User: How does this nanobody sit on its target, a DNA stabilization protein from Xanthomonadaceae?

Target: MTTVAQIVARSLRLLRVVDSNEAPEAEDFETARIALNGMMRRWEANGLALGWQPVETLAETLPAPAEAEQAIAYNLALILRPEYGANLEPDVVQTANEGLAELRRDMLVANPLVLRQRLPGCGRYNIYTDEYEG

Starting nanobody: QVQLVESGGGLVQAGGSLRLSCAASGSLSSLDFVGWYRQAPGKQRELVAAIFGKHATLYADSVKGRFTISRDNAKNTVYLQMNSLKPGDTAVYYCNLDRPEGGREVDYWGQGTQVTVSS

This is the structural model for those sequences.
């Protein structure tokens, strides 16, 4: 069980905002929560339906499968990077992209009968969690 | 492997105070996220308060102004001072440590400590 606050903390850590002069504030966590909802909505609109429900508080359990947690945290760091002027290490960027691609591949493999929503004959299904969106 | 041991729970009258402690078996760093969570019977576990790094503190709306989280790095311990306790605060309280290890994010949980607030 992972909360929204934990995911946000992981993203802020990747952005290296834990330096003593730029220690994160509660406002940074709230900004990240809003960005998280936006990112996950965009993922869903682009066919990666993980069963996301918008999160209203940092204290909530992350409404996503455990297998998606790293991809979410790393991609959230990519989204937040411009606000912090951060230079993410290349391996962080690669891990974010690979994690998202892996989630997409797992959806295609697990349920090919729903491929029609993205491309004729392509589906959206997360094999890691065996979850599917109706 | 890090072990977390919660203590300080117990039975207290409404309006009373308790101080929970979460002792870590290893050093706490500026990269650590430490959270207090609670779970009442039949409910989902919820974050109550957290501290990230030196000073970033978070509180659930239901406990703001009543609970204070703090951190003593010399003792590798995080505290939750709970004032003005209400029967609705009755739950098992868990300590959580979220940190990077070996290039991945991991978390650890304590066994929990029971807090019971009588009316």

Expert: With each chain numbered sequentially, not by an antibody scheme, the binder's Phe33 in CDR1 and Phe52 and Leu58 in CDR2 cover a largely nonpolar patch around target Ala9, Pro24 and Phe29. In CDR3, Asp98 and Glu105 meet target Arg10 and Arg13, while the framework reaches the target's N-terminus. All structures and binding effects here are computed, and would take experiments to confirm.

User: What do the binder substitutions F52W, L58E, N96K and R99K do together?

Expert: Phe52 and Leu58 share target Phe29, Asn96 hydrogen-bonds to target Gln6, and Arg99 grazes target Arg13. The variant ranks far lower, with no reliable placement. Tryptophan may crowd the patch, or the new charges may be poorly accommodated, so the start remains the running best.

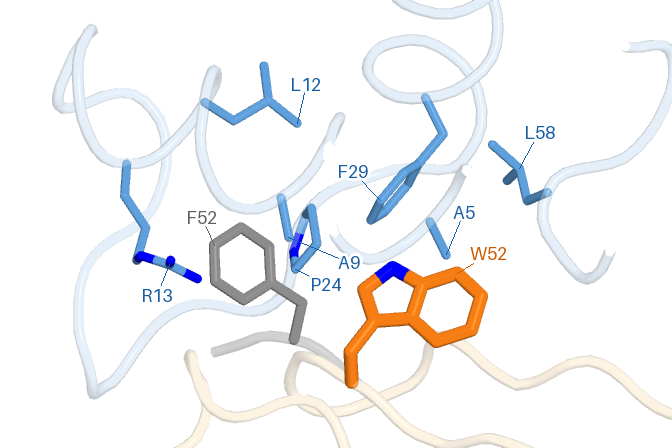
F52W near target Ala9, Pro24 and Phe29, with the old side chain gray, the new one orange and target residues blue. These views use one predicted model apiece and draw its polar contacts as dashes; the description keeps to bonds found in a majority of the models.

User: What about L31W with F33I?

Expert: In CDR1, Leu31 rests against target Arg13 and Val18, and Phe33 against target Ala5, Gln6 and Ala9. The predicted effect is strongly negative. No dependable complex emerges, perhaps because tryptophan is too large or the beta-branched isoleucine fits the helix poorly.

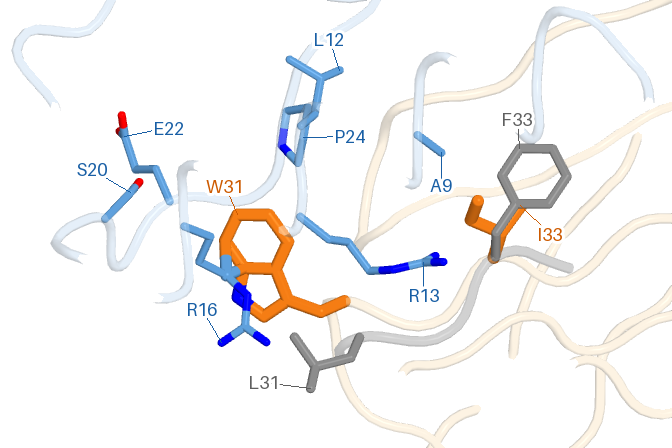
L31W and F33I with target Ala9, Leu12 and Arg13.

User: And H55R with L58I?

Expert: In CDR2, His55 has no lasting contact, while Leu58 touches the target's Phe29 and Leu58. This variant ranks higher and becomes the running best. Arg55 forms a salt bridge with target Glu25, Ile58 keeps both nonpolar partners, and binder Ala56 settles against target Glu25 and Phe29, although binder Asp107 loses its hydrogen bond. The new charge pair plausibly helps, but neither substitution is tested alone.

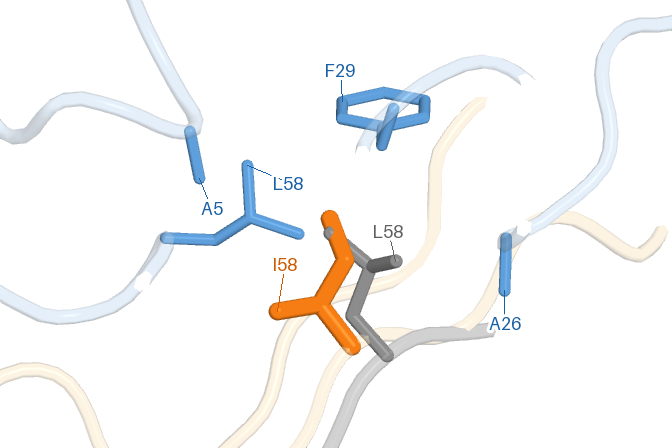
L58I among target Ala5, Ala26, Phe29 and Leu58.

User: How do L31F and D107Y fare on that background?

Expert: Leu31 contacts target Val18 and bonds through its backbone to target Arg13; Asp107 now only brushes target Gln6. The pair ranks far lower and is dropped. Its binding position is uncertain, so crowding by the aromatic rings is only a guess.

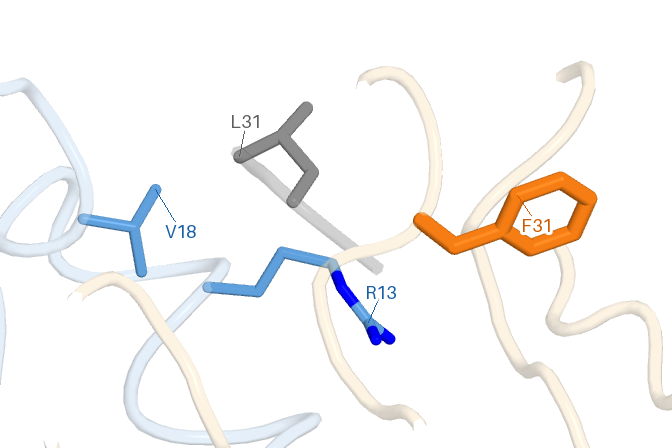
L31F overlaid on the earlier design's pose, beside target Arg13 and Val18.

User: What happens with S30T and D32N?

Expert: Ser30 and Asp32 sit in CDR1, just within reach of target Val18 and Arg13, respectively. The predicted effect is about neutral, leaving the running best unchanged. Thr30 gains a hydrogen bond to target Asp19, and binder Lys54 one to the backbone of target Ser20. Such peripheral bonds may do little more than replace bonds to water.

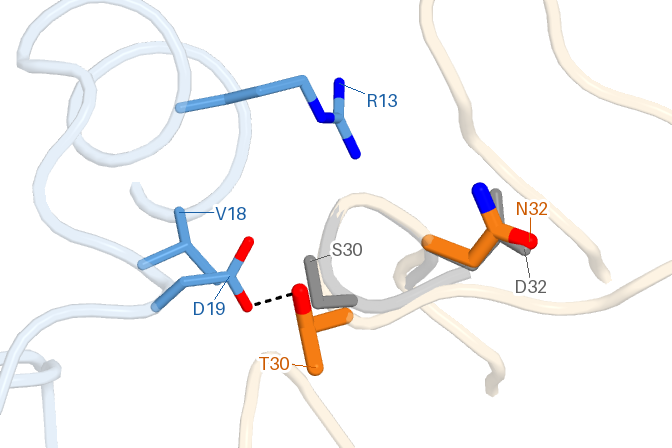
S30T and D32N near target Arg13, Val18 and Asp19.

User: What about F33L with F52Y?

Expert: Phe33 lies along target Ala5, Gln6 and Ala9, while Phe52 meets target Ala9, Arg13, Val18, Pro24 and Phe29. The predicted effect is positive, and both substitutions carry forward. Leu33 keeps the same partners and Tyr52 all but Val18. Target Gln6 trades a hydrogen bond with binder Tyr37 for one with Asp107, and binder Leu31 loses its packing. The pair may fit the helix better, but the contacts do not clearly explain the gain.

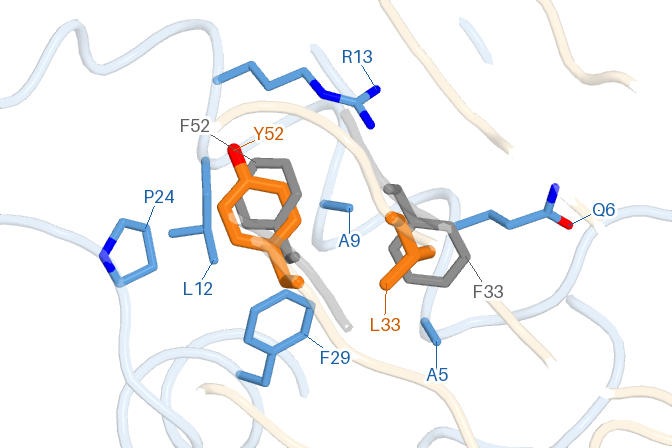
F52Y and F33L against target Gln6, Ala9, Pro24 and Phe29.

User: And Y52R with R55I?

Expert: Tyr52 covers the nonpolar patch, and Arg55 pairs with target Glu25. This ranks far lower than the running best, and no trustworthy pose is found. Isoleucine cannot keep the salt bridge, and arginine would bring charge onto a greasy surface; either could hurt.

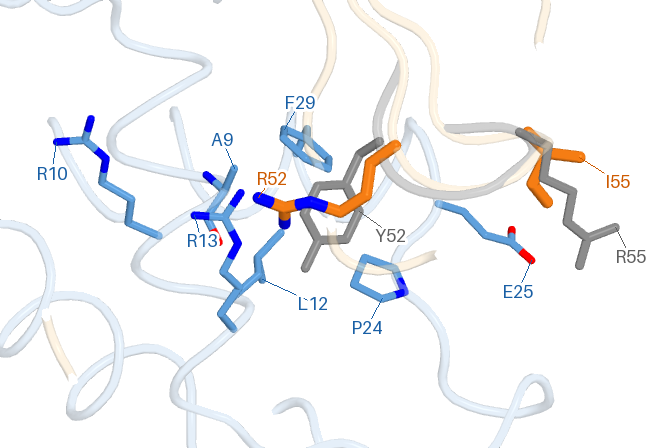
Y52R and R55I on the earlier design's pose, with target Pro24, Glu25 and Phe29.

User: How does the combination D32Y, L33I, Y52R and N96Y compare?

Expert: Leu33 and Tyr52 share target Ala9, while Asp32 and Asn96 skim target Arg13 and Gln6, respectively. The predicted effect is strongly negative, with no settled binding mode. Reshaping the central contacts while adding tyrosines nearby may spoil the fit, though no single cause can be assigned.

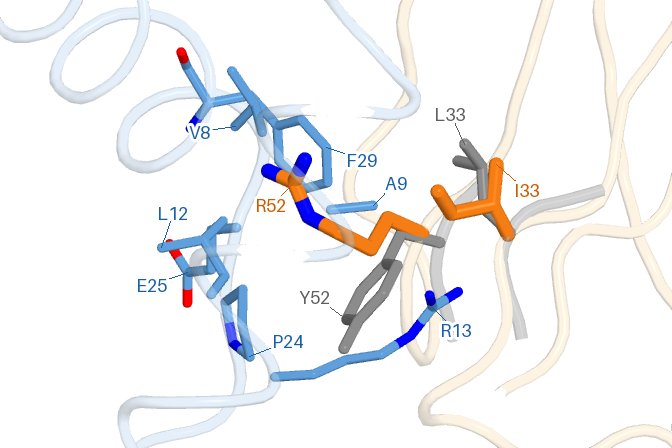
Y52R and L33I on the earlier design's pose, near target Ala9, Leu12 and Phe29.

User: What do L33N and Y52F do?

Expert: Leu33 sits on the target helix at Ala5, Gln6 and Ala9, with Tyr52 on the adjoining patch. The variant ranks far lower and cannot be placed reliably. Since earlier designs accommodate Phe52, suspicion falls on Asn33, whose polar amide is a poor partner for alanine methyl groups.

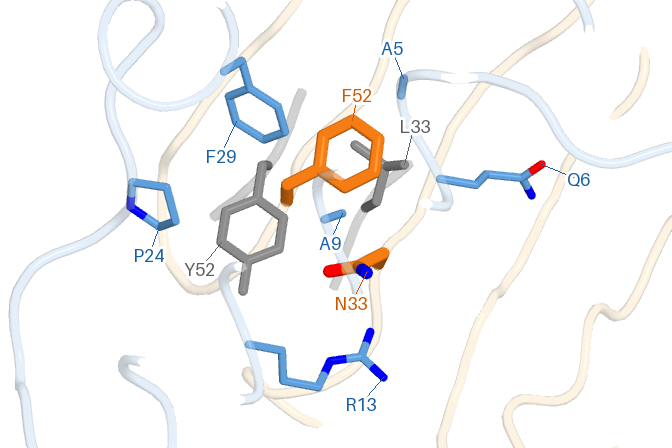
Y52F and L33N beside target Ala5, Gln6, Ala9 and Phe29.

User: What about D98Q and E105Q?

Expert: Asp98 forms salt bridges with target Arg10 and Arg13, and Glu105 with Arg13. Here the predicted effect is negative, so the acids stay. Both glutamines still hydrogen-bond to Arg13, but the salt bridges disappear. That suggests negative charge matters in this region beyond hydrogen bonding alone.

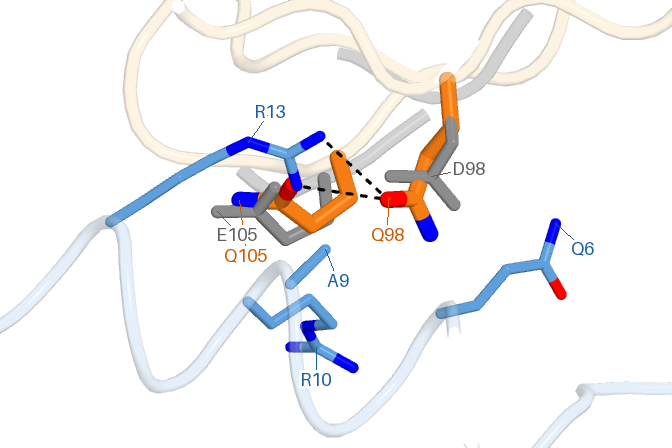
D98Q and E105Q facing target Gln6, Arg10 and Arg13.

User: And A56P with P100L?

Expert: Ala56 in CDR2 touches target Glu25, and Pro100 in CDR3 touches target Arg13. The variant ranks far lower, leaving no credible interface to inspect. Proline restricts the backbone, so adding one and removing another could alter either loop.

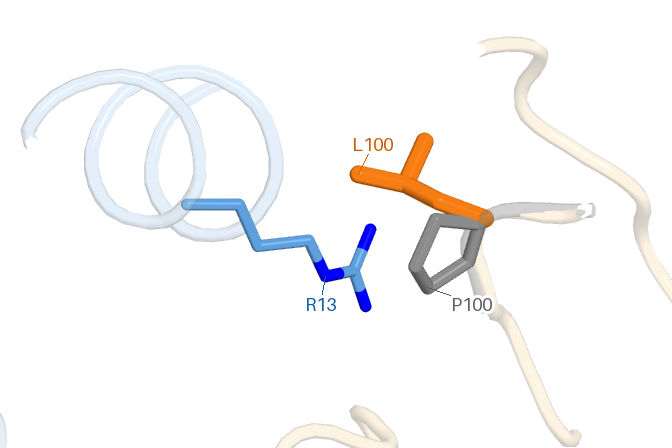
P100L overlaid on the earlier design's pose, next to target Arg13.

User: How about Y52R, N96V, R99Y and E105F?

Expert: Tyr52 occupies the nonpolar patch, Glu105 pairs with target Arg13, and Asn96 and Arg99 make only glancing contact. The predicted effect is strongly negative, and the pose is unresolved. Every variant containing Arg52 fares this way, which suggests the patch favors a ring, although that substitution never appears alone.

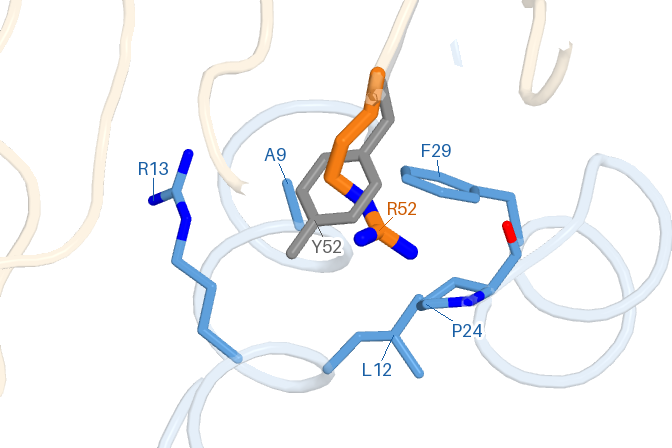
Y52R on the earlier design's pose, among target Ala9, Pro24 and Phe29.

User: What comes of K54P, P100E, E105F and D107E?

Expert: Lys54 has no stable partner, Pro100 leans on target Arg13, Glu105 contacts target Arg10 and Arg13, and Asp107 hydrogen-bonds to target Gln6. The variant ranks higher and becomes the running best.

Pro54 now rests on target Ala23, and Glu100 forms a salt bridge with target Arg16. Phe105 gives up the Arg13 bridge but lies against target Arg10, Leu14 and Tyr74. The longer Glu107 keeps the Gln6 bond and also pairs with Arg10. Binder Leu31 regains its packing, while some framework contacts with the target's N-terminus go. Plausibly, the ring covers additional nonpolar surface while the new acids maintain charge pairing, but the credit belongs to the whole set.

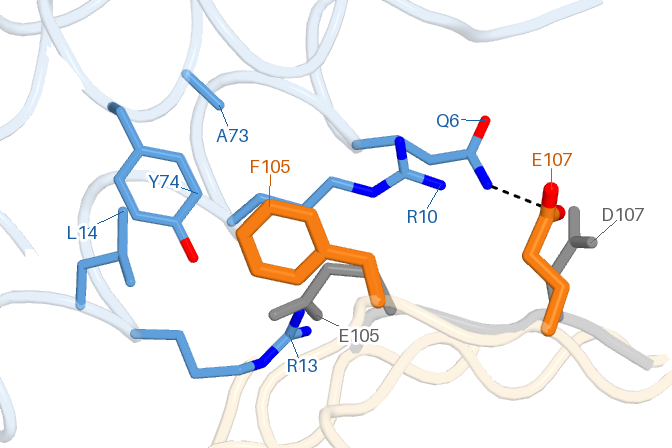
E105F and D107E with target Gln6, Arg10, Leu14 and Tyr74.

User: What about D32K and D98Y?

Expert: Asp32 hardly reaches target Arg13, whereas Asp98 bridges target Arg10 and Arg13 and hydrogen-bonds to target Gln6. This ranks far lower, without a convincing complex. Removing both acids and adding lysine probably works against the target's positive charges, and tyrosine may also be too bulky.

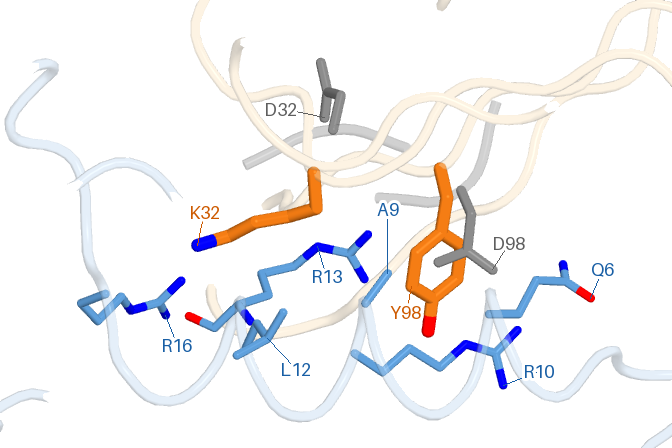
D98Y and D32K on the earlier design's pose, near target Gln6, Arg10 and Arg13.

User: And Y52F, R55N, F105E and E107D?

Expert: In the running best, Tyr52 also hydrogen-bonds to the backbone of target Arg13. Arg55 pairs with target Glu25, Phe105 covers target Leu14 and Tyr74, and Glu107 pairs with target Arg10. The predicted effect is negative, so none is kept. All those contacts vanish, as does the bridge from binder Glu100 to target Arg16. Glu105 recovers its Arg13 bridge, apparently too little to compensate.

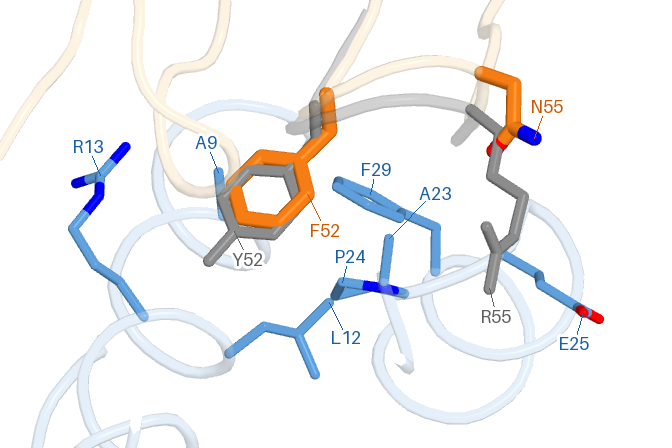
Y52F and R55N beside target Arg13, Pro24, Glu25 and Phe29.

User: What do S30N and L31I do?

Expert: Ser30 grazes target Val18, and Leu31 touches target Arg13 and Val18. The variant ranks about level, and the running best stands. Asn30 hydrogen-bonds to target Ser20 and the Val18 backbone, while Ile31 keeps Arg13 but loses Val18, so gains and losses may cancel.

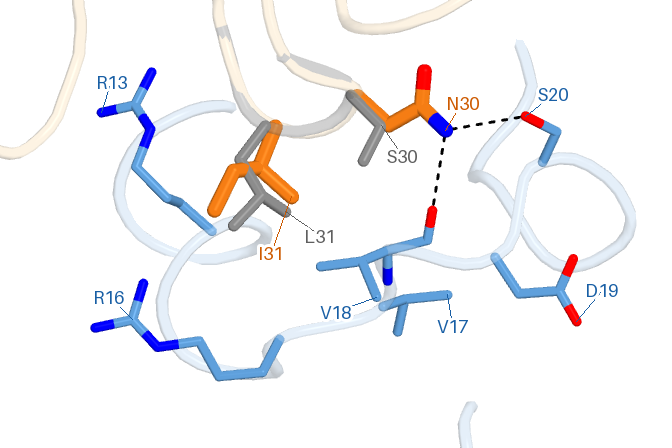
L31I and S30N near target Arg13, Val18 and Ser20.

User: Which design is best overall?

Expert: The one carrying F33L, F52Y, K54P, H55R, L58I, P100E, E105F and D107E. It ranks far higher than the start, with a confidently predicted interface.

Its sequence: QVQLVESGGGLVQAGGSLRLSCAASGSLSSLDLVGWYRQAPGKQRELVAAIYGPRATIYADSVKGRFTISRDNAKNTVYLQMNSLKPGDTAVYYCNLDREEGGRFVEYWGQGTQVTVSS

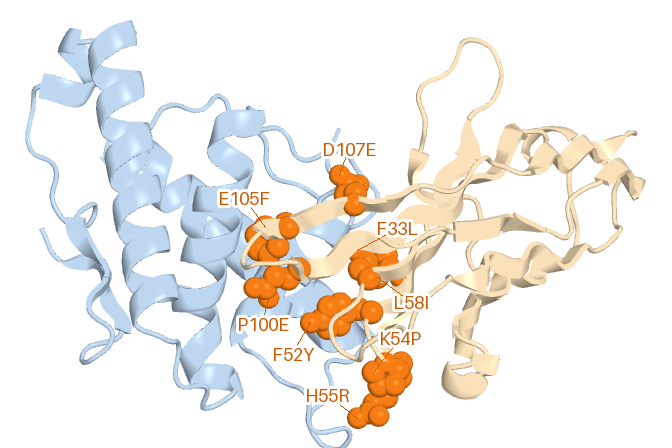
The whole final complex, with the target pale blue, the binder pale orange and side chains that differ from the start as orange spheres.

User: What does this target want from a binder?

Expert: The predictions favor nonpolar cover around target Ala9, Pro24 and Phe29, supplied by binder Leu33, Ile58 and an aromatic residue at 52, where tyrosine can add a hydrogen bond. An aliphatic residue at binder position 31 suits target Arg13, and binder Phe105 extends the cover to target Leu14 and Tyr74.

They also favor matched charges: binder Asp98 against target Arg10 and Arg13, Glu100 against target Arg16, Glu107 against target Arg10, and Arg55 against target Glu25. Extra hydrogen bonds from binder position 30 bring no evident gain.

On the binder, the predictions argue against arginine or tryptophan at 52, large rings at 31, asparagine or isoleucine at 33, and losing the acid at 98. Each of those changes comes bundled with others, so the individual preferences remain inferences.